Mutating a nanobody against Q9FT69

The target is the protein with UniProt accession Q9FT69.

Target sequence: LSTWVAHKDCLVLAATGSGKSLCFQIPALLTGKVVVVISPLISLMHDQCLKLSRHKVSACFLGSGQLDNCIEEKAMQGMYQIIYVCPETVVRLIKPLQKLAKTHGIALFAIDEAHCVSKWGHDFRPHYRKLSVLRENFCASNLEFLEYDVPIMALTATATVNVQEDILESLHLSKET

Starting nanobody, numbered sequentially rather than by an antibody scheme: QLQLVETGGGLVKPGGSLRLSCVVSGFTFSHYAMAWVRQAPGKELEWVSGISPSGGRIYYKDSVKGRFTISTDNAKNTLYLQMSSLKPEDTAVYYCARYSKDWTRSMFDYWGQGTQVTVSS

Co-folded model of the target and the binder:
């Protein structure tokens, strides 16, 4: 967790059930800034939002599986501390998210199940390979209102060295994790 | 008075079927998305399926896809969950829930009391 305080990217390798989601939830609570979480499954996003709402943390998800079209508009207005999105949806929302970063701040992007980016893994998902746009579109060199690049936190329960390297290369992450 | 009342739970053997019903009163049923959410003993709440107000968009948790069917009957203000090929891991209390229009406070704003489903030999 000290890595996001230093404004650096990181790769989190943590077993299922070890509290991996706290790694991105705590920064949202501590900073008051929005955390955007990329997740591959509708059921995972539903369950996370349900859990957070019972703990009085404002959260939503956007994209596939969302039944209410108004939630996206409210999310881009800064109404939710934690926004879960499908990989394909975050690519569509780059410009609104840049505005959100300016008006409310984005503490980090969390890429959950990051092994989905790798063809060498058992759970490859092609839309994950497009997530390098996050680095490209949320760096301080391209957005003058940013003092630092928005950190990218990649999270996975298991990854071989080859999968880890593929994650870092495909997402254009720094190697200082 | 807004009410969500589930029925149709019971004891069933593995491979069996049940149909859950949730009768709704006190709001315009066709204006709200609805969901089934379950809780196994000692476990967290788990979303099972959701259906849009029009019925045109339907989503399932992967582990129940192909076995469960969510549907509505607007004339009867009733939400259904048809469950087939039931497994012991489907054992839970099943809740009918209404999606909030504003998730800042809660994802679901109204819940039924739940109906017990037990899948056992």
């Amino acid at each position: 967790l000290s890595t996001w305080v230093a404004h650096k990217d990181c790769l989190v390798l943590a077993a299922t059930g070890s509290g991996k989601s706290l790694c991105f939830q705590i920064p949202a609570l501590l900073t008051g800034k929005v955390v955007v979480v990329i997740s591959p499954l509708i059921s995972l996003m539903h369950d996370q939002c349900l859990k957070l709402s019972r703990h009085k943390v404002s959260a939503c998800f956007l994209g596939s599986g969302q039944l209410d079209n108004c939630i996206e508009e409210k999310a881009m207005q800064g109404m939710y501390q934690i926004i879960y999105v499908c990989p394909e949806t975050v690519v569509r929302l780059i410009k609104p998210l840049q505005k959100l970063a300016k008006t409310h701040g984005i503490a980090l992007f969390a890429i959950d199940e990051a092994h989905c980016v790798s063809k060498w893994g058992h759970d490859f998902r092609p839309h994950y390979r497009k997530l390098s746009v996050l680095r490209e579109n949320f760096c301080a060199s391209n957005l003058e209102f940013l003092e630092y690049d928005v950190p990218i936190m990649a999270l996975t329960a298991t990854a071989t060295v080859n999968v880890q390297e593929d994650i870092l290369e495909s997402l254009h992450l720094s190697k200082e994790t | 008075q807004l009410q969500l009342v589930e029925t149709g739970g019971g004891l069933v053997k593995p491979g069996g079927s049940l149909r859950l019903s949730c009768v709704v009163s006190g709001f315009t049923f066709s204006h709200y998305a609805m969901a089934w959410v379950r809780q196994a003993p000692g476990k967290e709440l788990e979303w099972v399926s959701g259906i849009s107000p029009s019925g045109g968009r339907i989503y399932y948790k992967d582990s129940v896809k192909g076995r469960f069917t969510i549907s509505t009957d607007n004339a009867k203000n009733t939400l259904y969950l048809q469950m087939s090929s039931l497994k012991p891991e489907d054992t839970a209390v099943y809740y009918c829930a209404r999606y909030s229009k504003d998730w800042t406070r809660s994802m679901f704003d109204y819940w039924g009391q739940g109906t017990q489903v037990t899948v056992s030999s």

All structures and effects on binding here are a prediction model's informed guesses, not measurements.

Problem: Is S106T+F108Y likely to harm binding? In the binder's CDR3, S106 grazes target S53 and F108 rests on target L50.

Solution: No, it is predicted to help slightly, and the variant becomes the template for further mutations. T106 hydrogen-bonds to target S53, while Y108 stays on L50. The new bond may explain the gain, though neither mutation is tested alone.

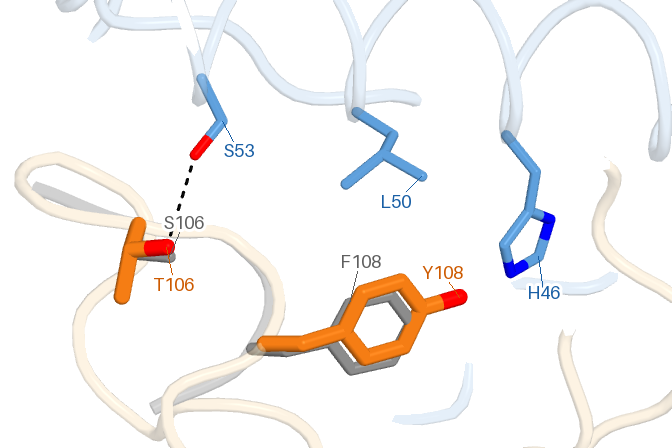
S106T+F108Y beside target H46, L50 and S53, with old side chains gray, new ones orange and target residues blue. The close-ups each come from a single predicted structure, whose polar contacts are dashed; a bond that most other predictions lack is treated as absent in the text.

Problem: Is the I51L+Y99L+M107T variant expected to bind less well than the template? Binder I51 brushes target L67. In CDR3, Y99 hydrogen-bonds to target H46 and lies against H46 and L67, while M107 covers target H46, C49 and L50 and bonds to S53 through its backbone.

Solution: Yes, far less well in the model, so the template stays. No reliable binding position emerges. Shortening two central side chains plausibly leaves the target helix around H46 poorly covered.

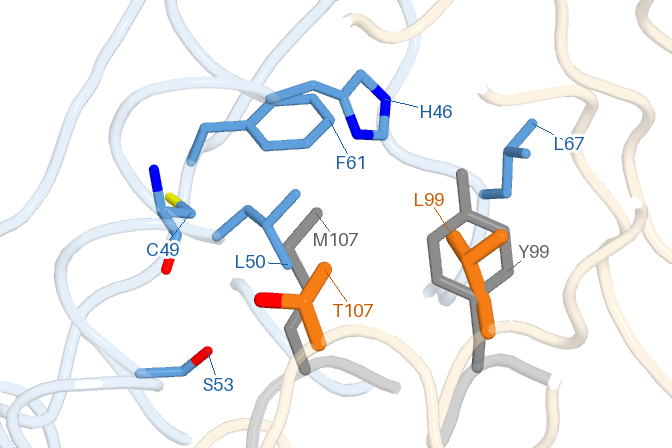
Y99L and M107T with target H46, C49, L50, S53, F61 and L67.

Problem: Does S30D+A33K+Y108F reduce predicted affinity? In CDR1, S30 has no steady partner and A33 touches target L67. Binder Y108 sits on target L50.

Solution: Yes, computed affinity falls, and the mutations are dropped. K33 reaches target L67 and D68, D30 stays free, and F108 keeps target L50. A long, charged lysine may sit poorly beside leucine, but the contacts do not settle the cause.

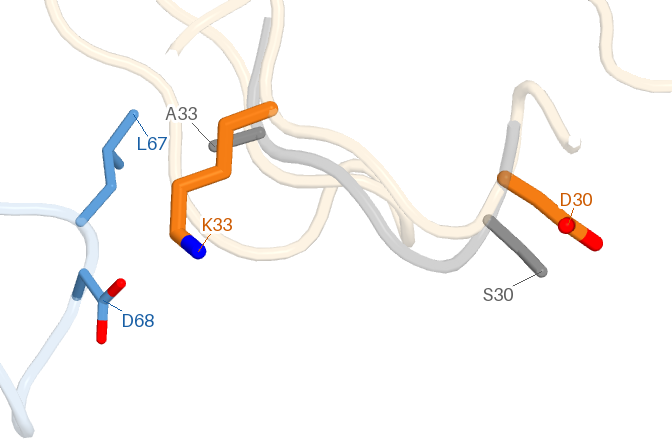
S30D and A33K with target L67 and D68.

Problem: If H31S+A33N+G50D+Y108F were the only difference from the template, would modelled binding stay the same? Binder H31 has no steady contact, A33 meets target L67, G50 in CDR2 barely reaches that leucine, and Y108 touches target L50.

Solution: No, it is predicted to increase, and this becomes the template. D50 hydrogen-bonds to target H46 and joins N33 against target L67. S31 stays free and F108 keeps its partner. Elsewhere, binder Y59 gains a bond to the backbone of target S64, while binder W47, K61 and Y99 lose some packing. Filling the space beside the glycine may help, though the credit cannot be divided.

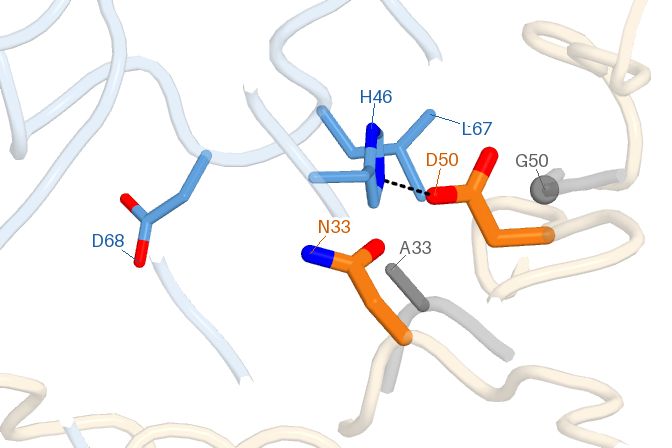
A33N and G50D with target H46, L67 and D68.

Problem: Is N33F+M107I neutral for predicted binding? Binder N33 touches target L67. Binder M107 lies against target C49 and L50, with a backbone bond to S53.

Solution: No, it is predicted to be very detrimental and is discarded. The model cannot place the binder with confidence. Phenylalanine may crowd target L67, or branched isoleucine may fit the helix less well than flexible methionine.

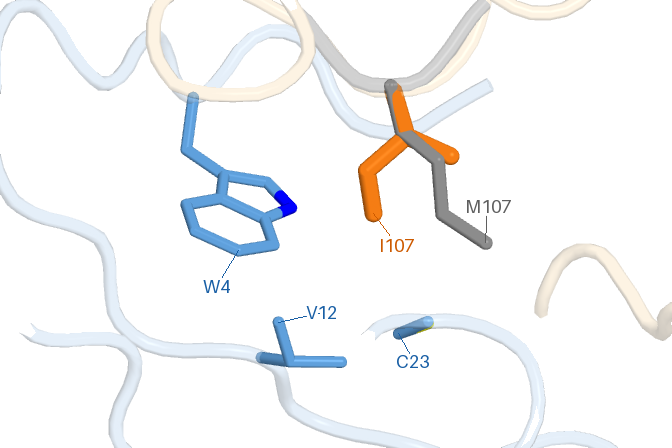
M107I, with the old binder laid onto the new pose and target W4, V12 and C23 drawn.

Problem: Would Y59N+F108D help or hurt the modelled interaction? Y59 in CDR2 lies along target S64, G65 and L67 and bonds to the S64 backbone. Binder F108 covers target L50.

Solution: It is predicted to hurt badly, so the template stands. No dependable complex results. Both mutations remove aromatic surface, and aspartate would put a charge against leucine, so either could be responsible.

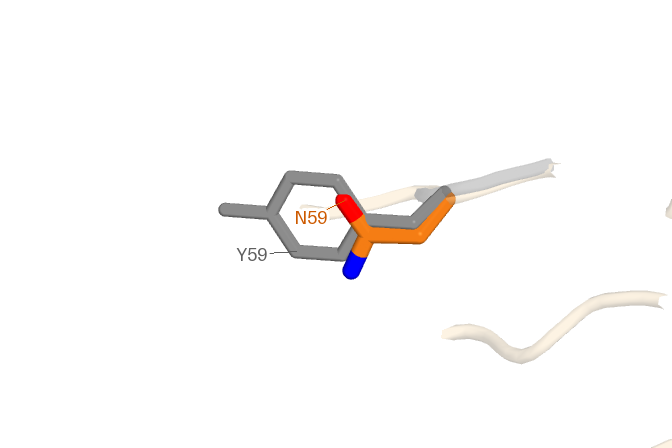
Y59N, with the old binder laid onto the new pose and no target residue near enough to draw.

Problem: Is A35G+D50S likely to harm binding? Binder A35 has no lasting target contact, while D50 bonds to target H46 and touches L67.

Solution: No, it is predicted to be beneficial and gives the next template. S50 only skims target H46 and L67, and G35 has no partner. Binder Y99, M107 and F108 now close against target H46, although Y59 loses target S64. Nonpolar packing may suit this histidine better than the aspartate's bond does.

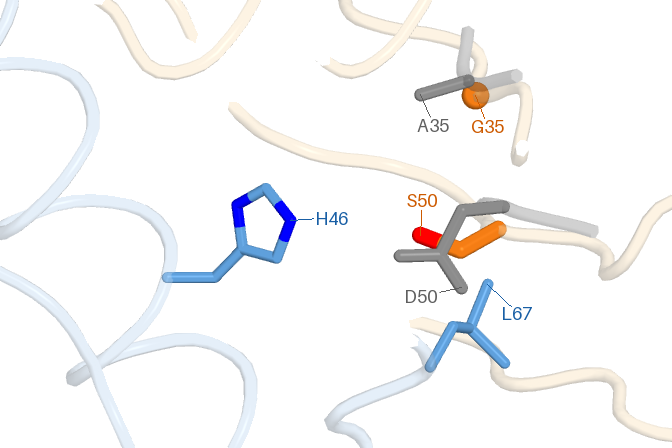
A35G+D50S with target H46 and L67.

Problem: Is the R57N+Y59F+W103L variant expected to bind less well than the template? Binder R57 bonds to target N69 and the backbones of Q66 and L67, and also leans on L67. Binder Y59 touches target G65 and L67. W103 in CDR3 spans target C60, F61, Q66, I71 and Y80.

Solution: Yes, predicted binding is far weaker, and the variant is set aside. N57 hardly reaches target L67, and L103 meets only target D68 and I71. F59 keeps the tyrosine's packing, and binder M107 gains target F61. Losing arginine's reach and tryptophan's broad ring is the likeliest explanation.

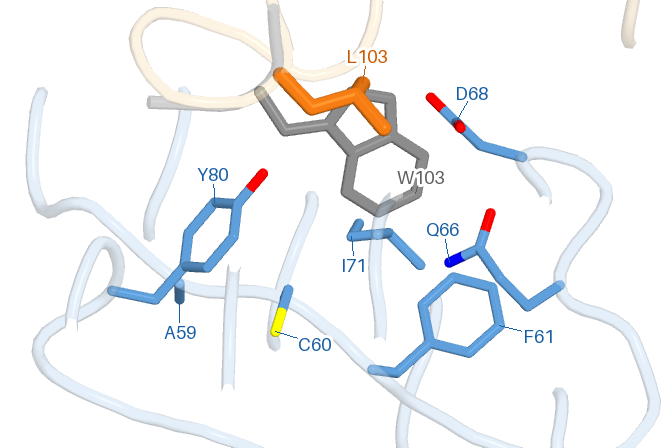
W103L with target A59, C60, F61, Q66, D68, I71 and Y80.

Problem: Does G35A+S54K+K65Q reduce predicted affinity? None of these binder residues steadily touches the target.

Solution: No, computed affinity holds about steady, and the template is kept. The new side chains also lack partners, although binder Y59 regains target S64. Restoring alanine at no apparent cost hints that D50S matters more than A35G in their earlier pairing.

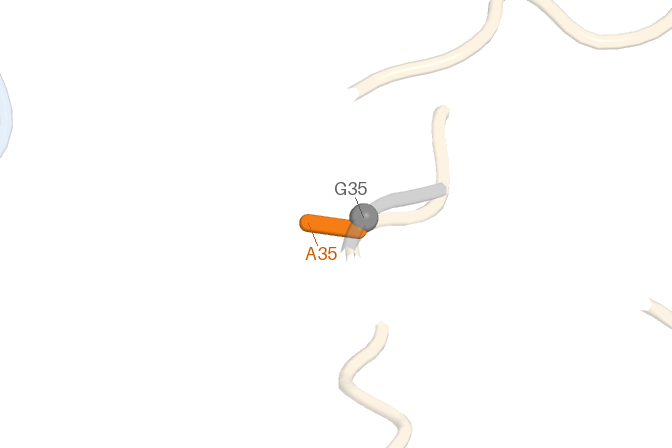
G35A, with no target residue near enough to draw.

Problem: If only N33V+R57N+W103F changed, would modelled binding stay the same? Binder N33 touches target L67, R57 bonds to target Q66, L67 and N69, and W103 covers the patch around target F61, I71 and Y80.

Solution: No, it is predicted to drop sharply, and nothing is carried forward. The binder's placement is too uncertain to read contacts. This is another large loss involving R57N and a smaller residue at 103, suggesting that at least one of those original side chains matters. Valine may contribute too.

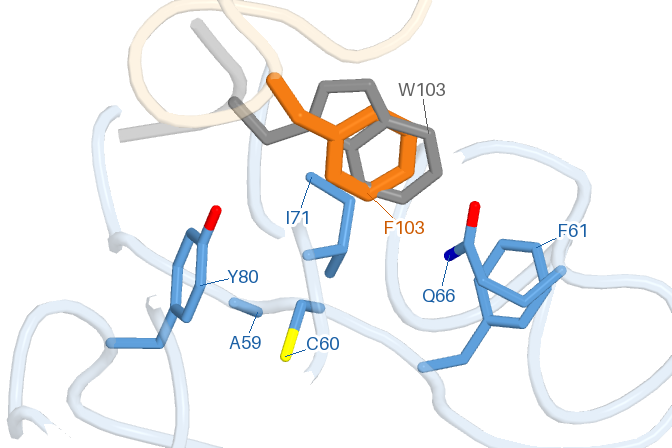
W103F with target A59, C60, F61, Q66, I71 and Y80.

Problem: Is S31K+G35A+K61R+K65Q+R105K neutral for predicted binding? K61 in the binder's framework lightly touches target S43 and D47. The others have no steady partners.

Solution: No, it is predicted to be slightly beneficial and becomes the template. R61 settles against target S43 and forms a salt bridge with D47, while the rest remain free. Arginine's broad charged tip pairs well with aspartate, making it the probable, though unproven, source of the gain.

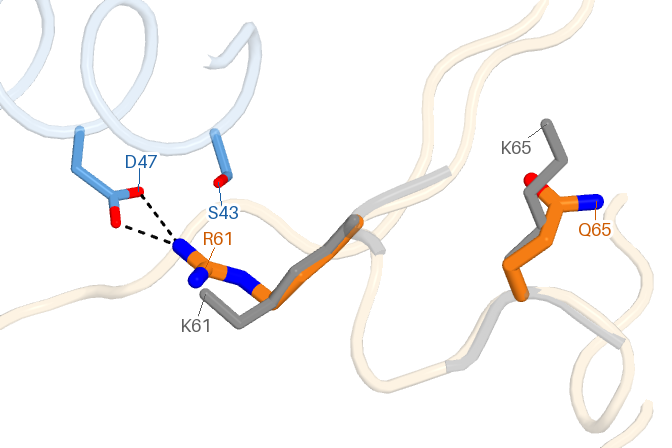
K61R and K65Q with target S43 and D47.

Problem: Would K31S+S52N+S54K help or hurt the modelled interaction? Binder S52 grazes target L67, while K31 and S54 have no stable contacts.

Solution: Neither, really, according to the prediction, so the template stays. N52 also just grazes target L67 and the other two remain free, which probably explains the indifference.

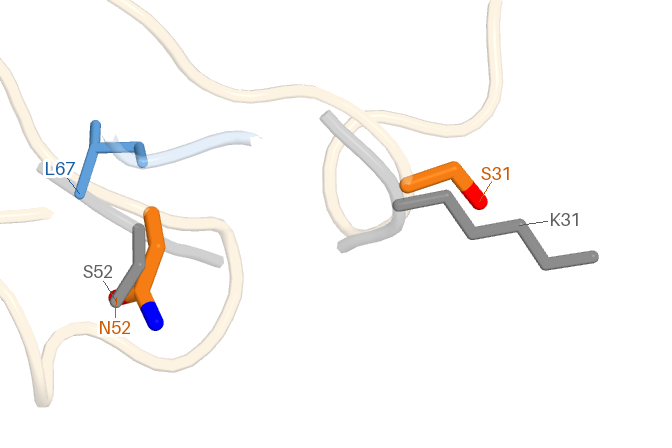
K31S and S52N with target L67.

Problem: Is K31Y+S54K likely to harm binding? Neither binder residue holds a contact with the target.

Solution: No, it is predicted to be neutral and is not adopted. Neither replacement finds a partner. Even a large aromatic ring seems to add nothing without a surface to rest on.

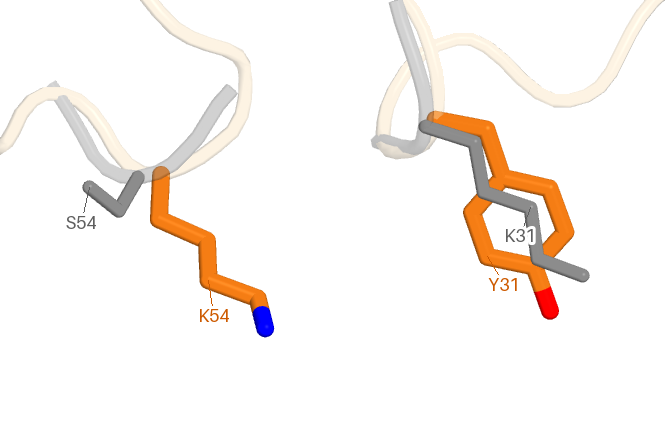
K31Y+S54K, with no target residue near enough to draw.

Problem: Is the S50N variant expected to bind less well than the template? Binder S50 only skims target H46 and L67.

Solution: No, it binds about as well in the model, and the template is unchanged. N50 bonds to the backbone of target G65 and presses against L67. Binder Y59 gains target I42, but F108 loses target H46, so the gains and the loss may cancel.

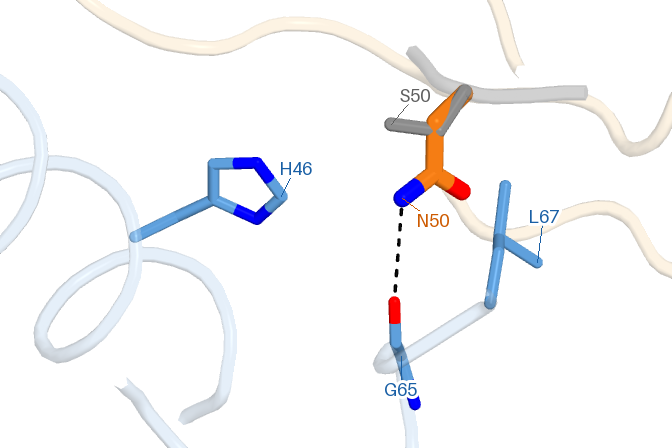
S50N with target H46, G65 and L67.

Problem: Does K31S+S54K reduce predicted affinity? Both binder positions lack steady target contacts.

Solution: No, computed affinity is about level, and the template remains. The replacements stay free. Binder Y99 and F108 lose their packing against target H46, suggesting that those particular contacts can loosen at little cost.

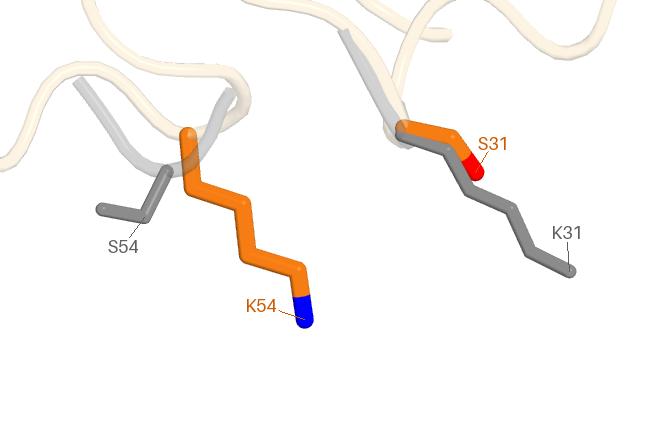
K31S+S54K, with no target residue near enough to draw.

Problem: If S52N+Q65K were the only difference from the template, would modelled binding stay the same? Binder S52 brushes target L67, and framework Q65 has no steady partner.

Solution: Yes, it is predicted to stay about the same, so the template is kept. N52 still only brushes target L67 and K65 stays free. Binder Y99 and F108 again loosen from target H46, apparently harmlessly.

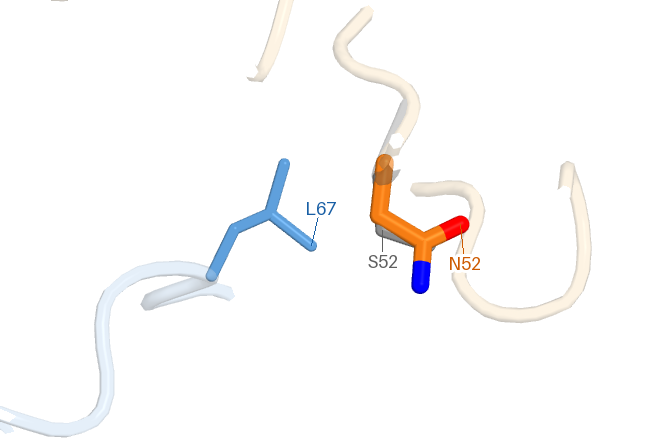
S52N with target L67.

Problem: Is S50N+S52N+Q65K neutral for predicted binding? Binder S50 lightly touches target H46 and L67, S52 grazes that same leucine, and Q65 is free.

Solution: No, it is predicted to be slightly beneficial and becomes the template. N50 bonds to the backbone of target G65 and rests on L67, while N52 and K65 add no contacts. Unlike with S50N alone, binder F108 keeps target H46. That contact seems dispensable in other trials, however, so the small gain is not clearly explained.

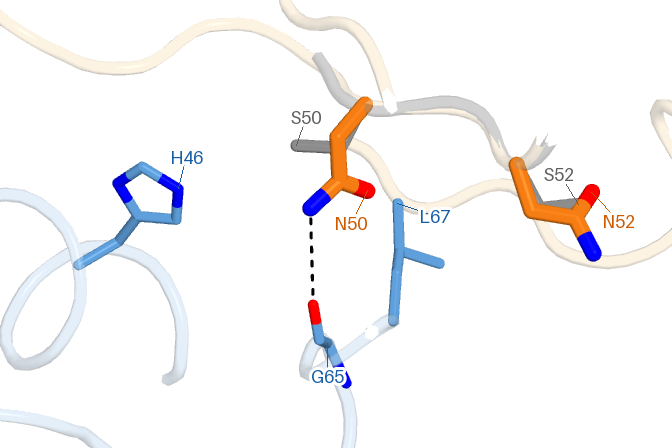
S50N and S52N with target H46, G65 and L67.

This last template is the best design overall. It carries H31K+A33N+G50N+S52N+K61R+R105K+S106T and is predicted to bind far better than the starting nanobody.

Final sequence: QLQLVETGGGLVKPGGSLRLSCVVSGFTFSKYNMAWVRQAPGKELEWVSNINPSGGRIYYRDSVKGRFTISTDNAKNTLYLQMSSLKPEDTAVYYCARYSKDWTKTMFDYWGQGTQVTVSS

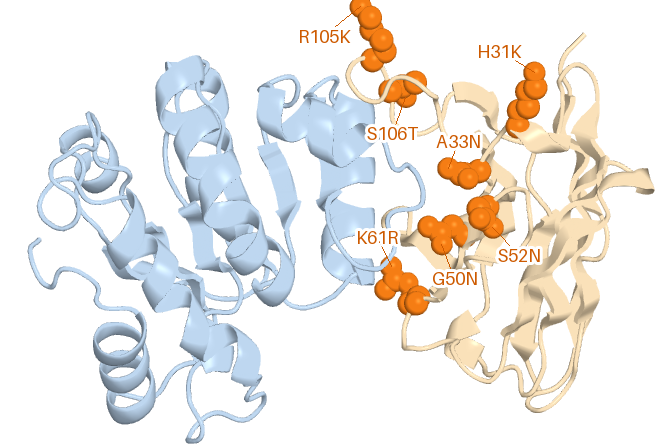
The final complex, with the target pale blue, the binder pale orange and side chains that differ from the start as orange spheres.

The predictions favor a binder that covers the target helix around H46 and L50 with large, mostly nonpolar side chains: Y99, M107 and F108 from CDR3, and L45, W47 and W111 from the framework. Binder W103 spreads its ring over target C60, F61, I71 and Y80, with T104 alongside. Binder R57 and Y59 hold the target loop around L67 through hydrogen bonds and aromatic packing.

Around that core, the favored designs have compact asparagines at binder positions 33 and 50, arginine at 61 facing target D47, and threonine at 106 facing target S53. Binder positions 31, 35, 52, 54 and 65 tolerate the replacements tried but seem to offer little alone. The predictions argue against bulky residues at 33, replacing M107, shrinking R57 or W103, and removing the rings at 59, 99 or 108, though each of these warnings rests on mutations made in combination.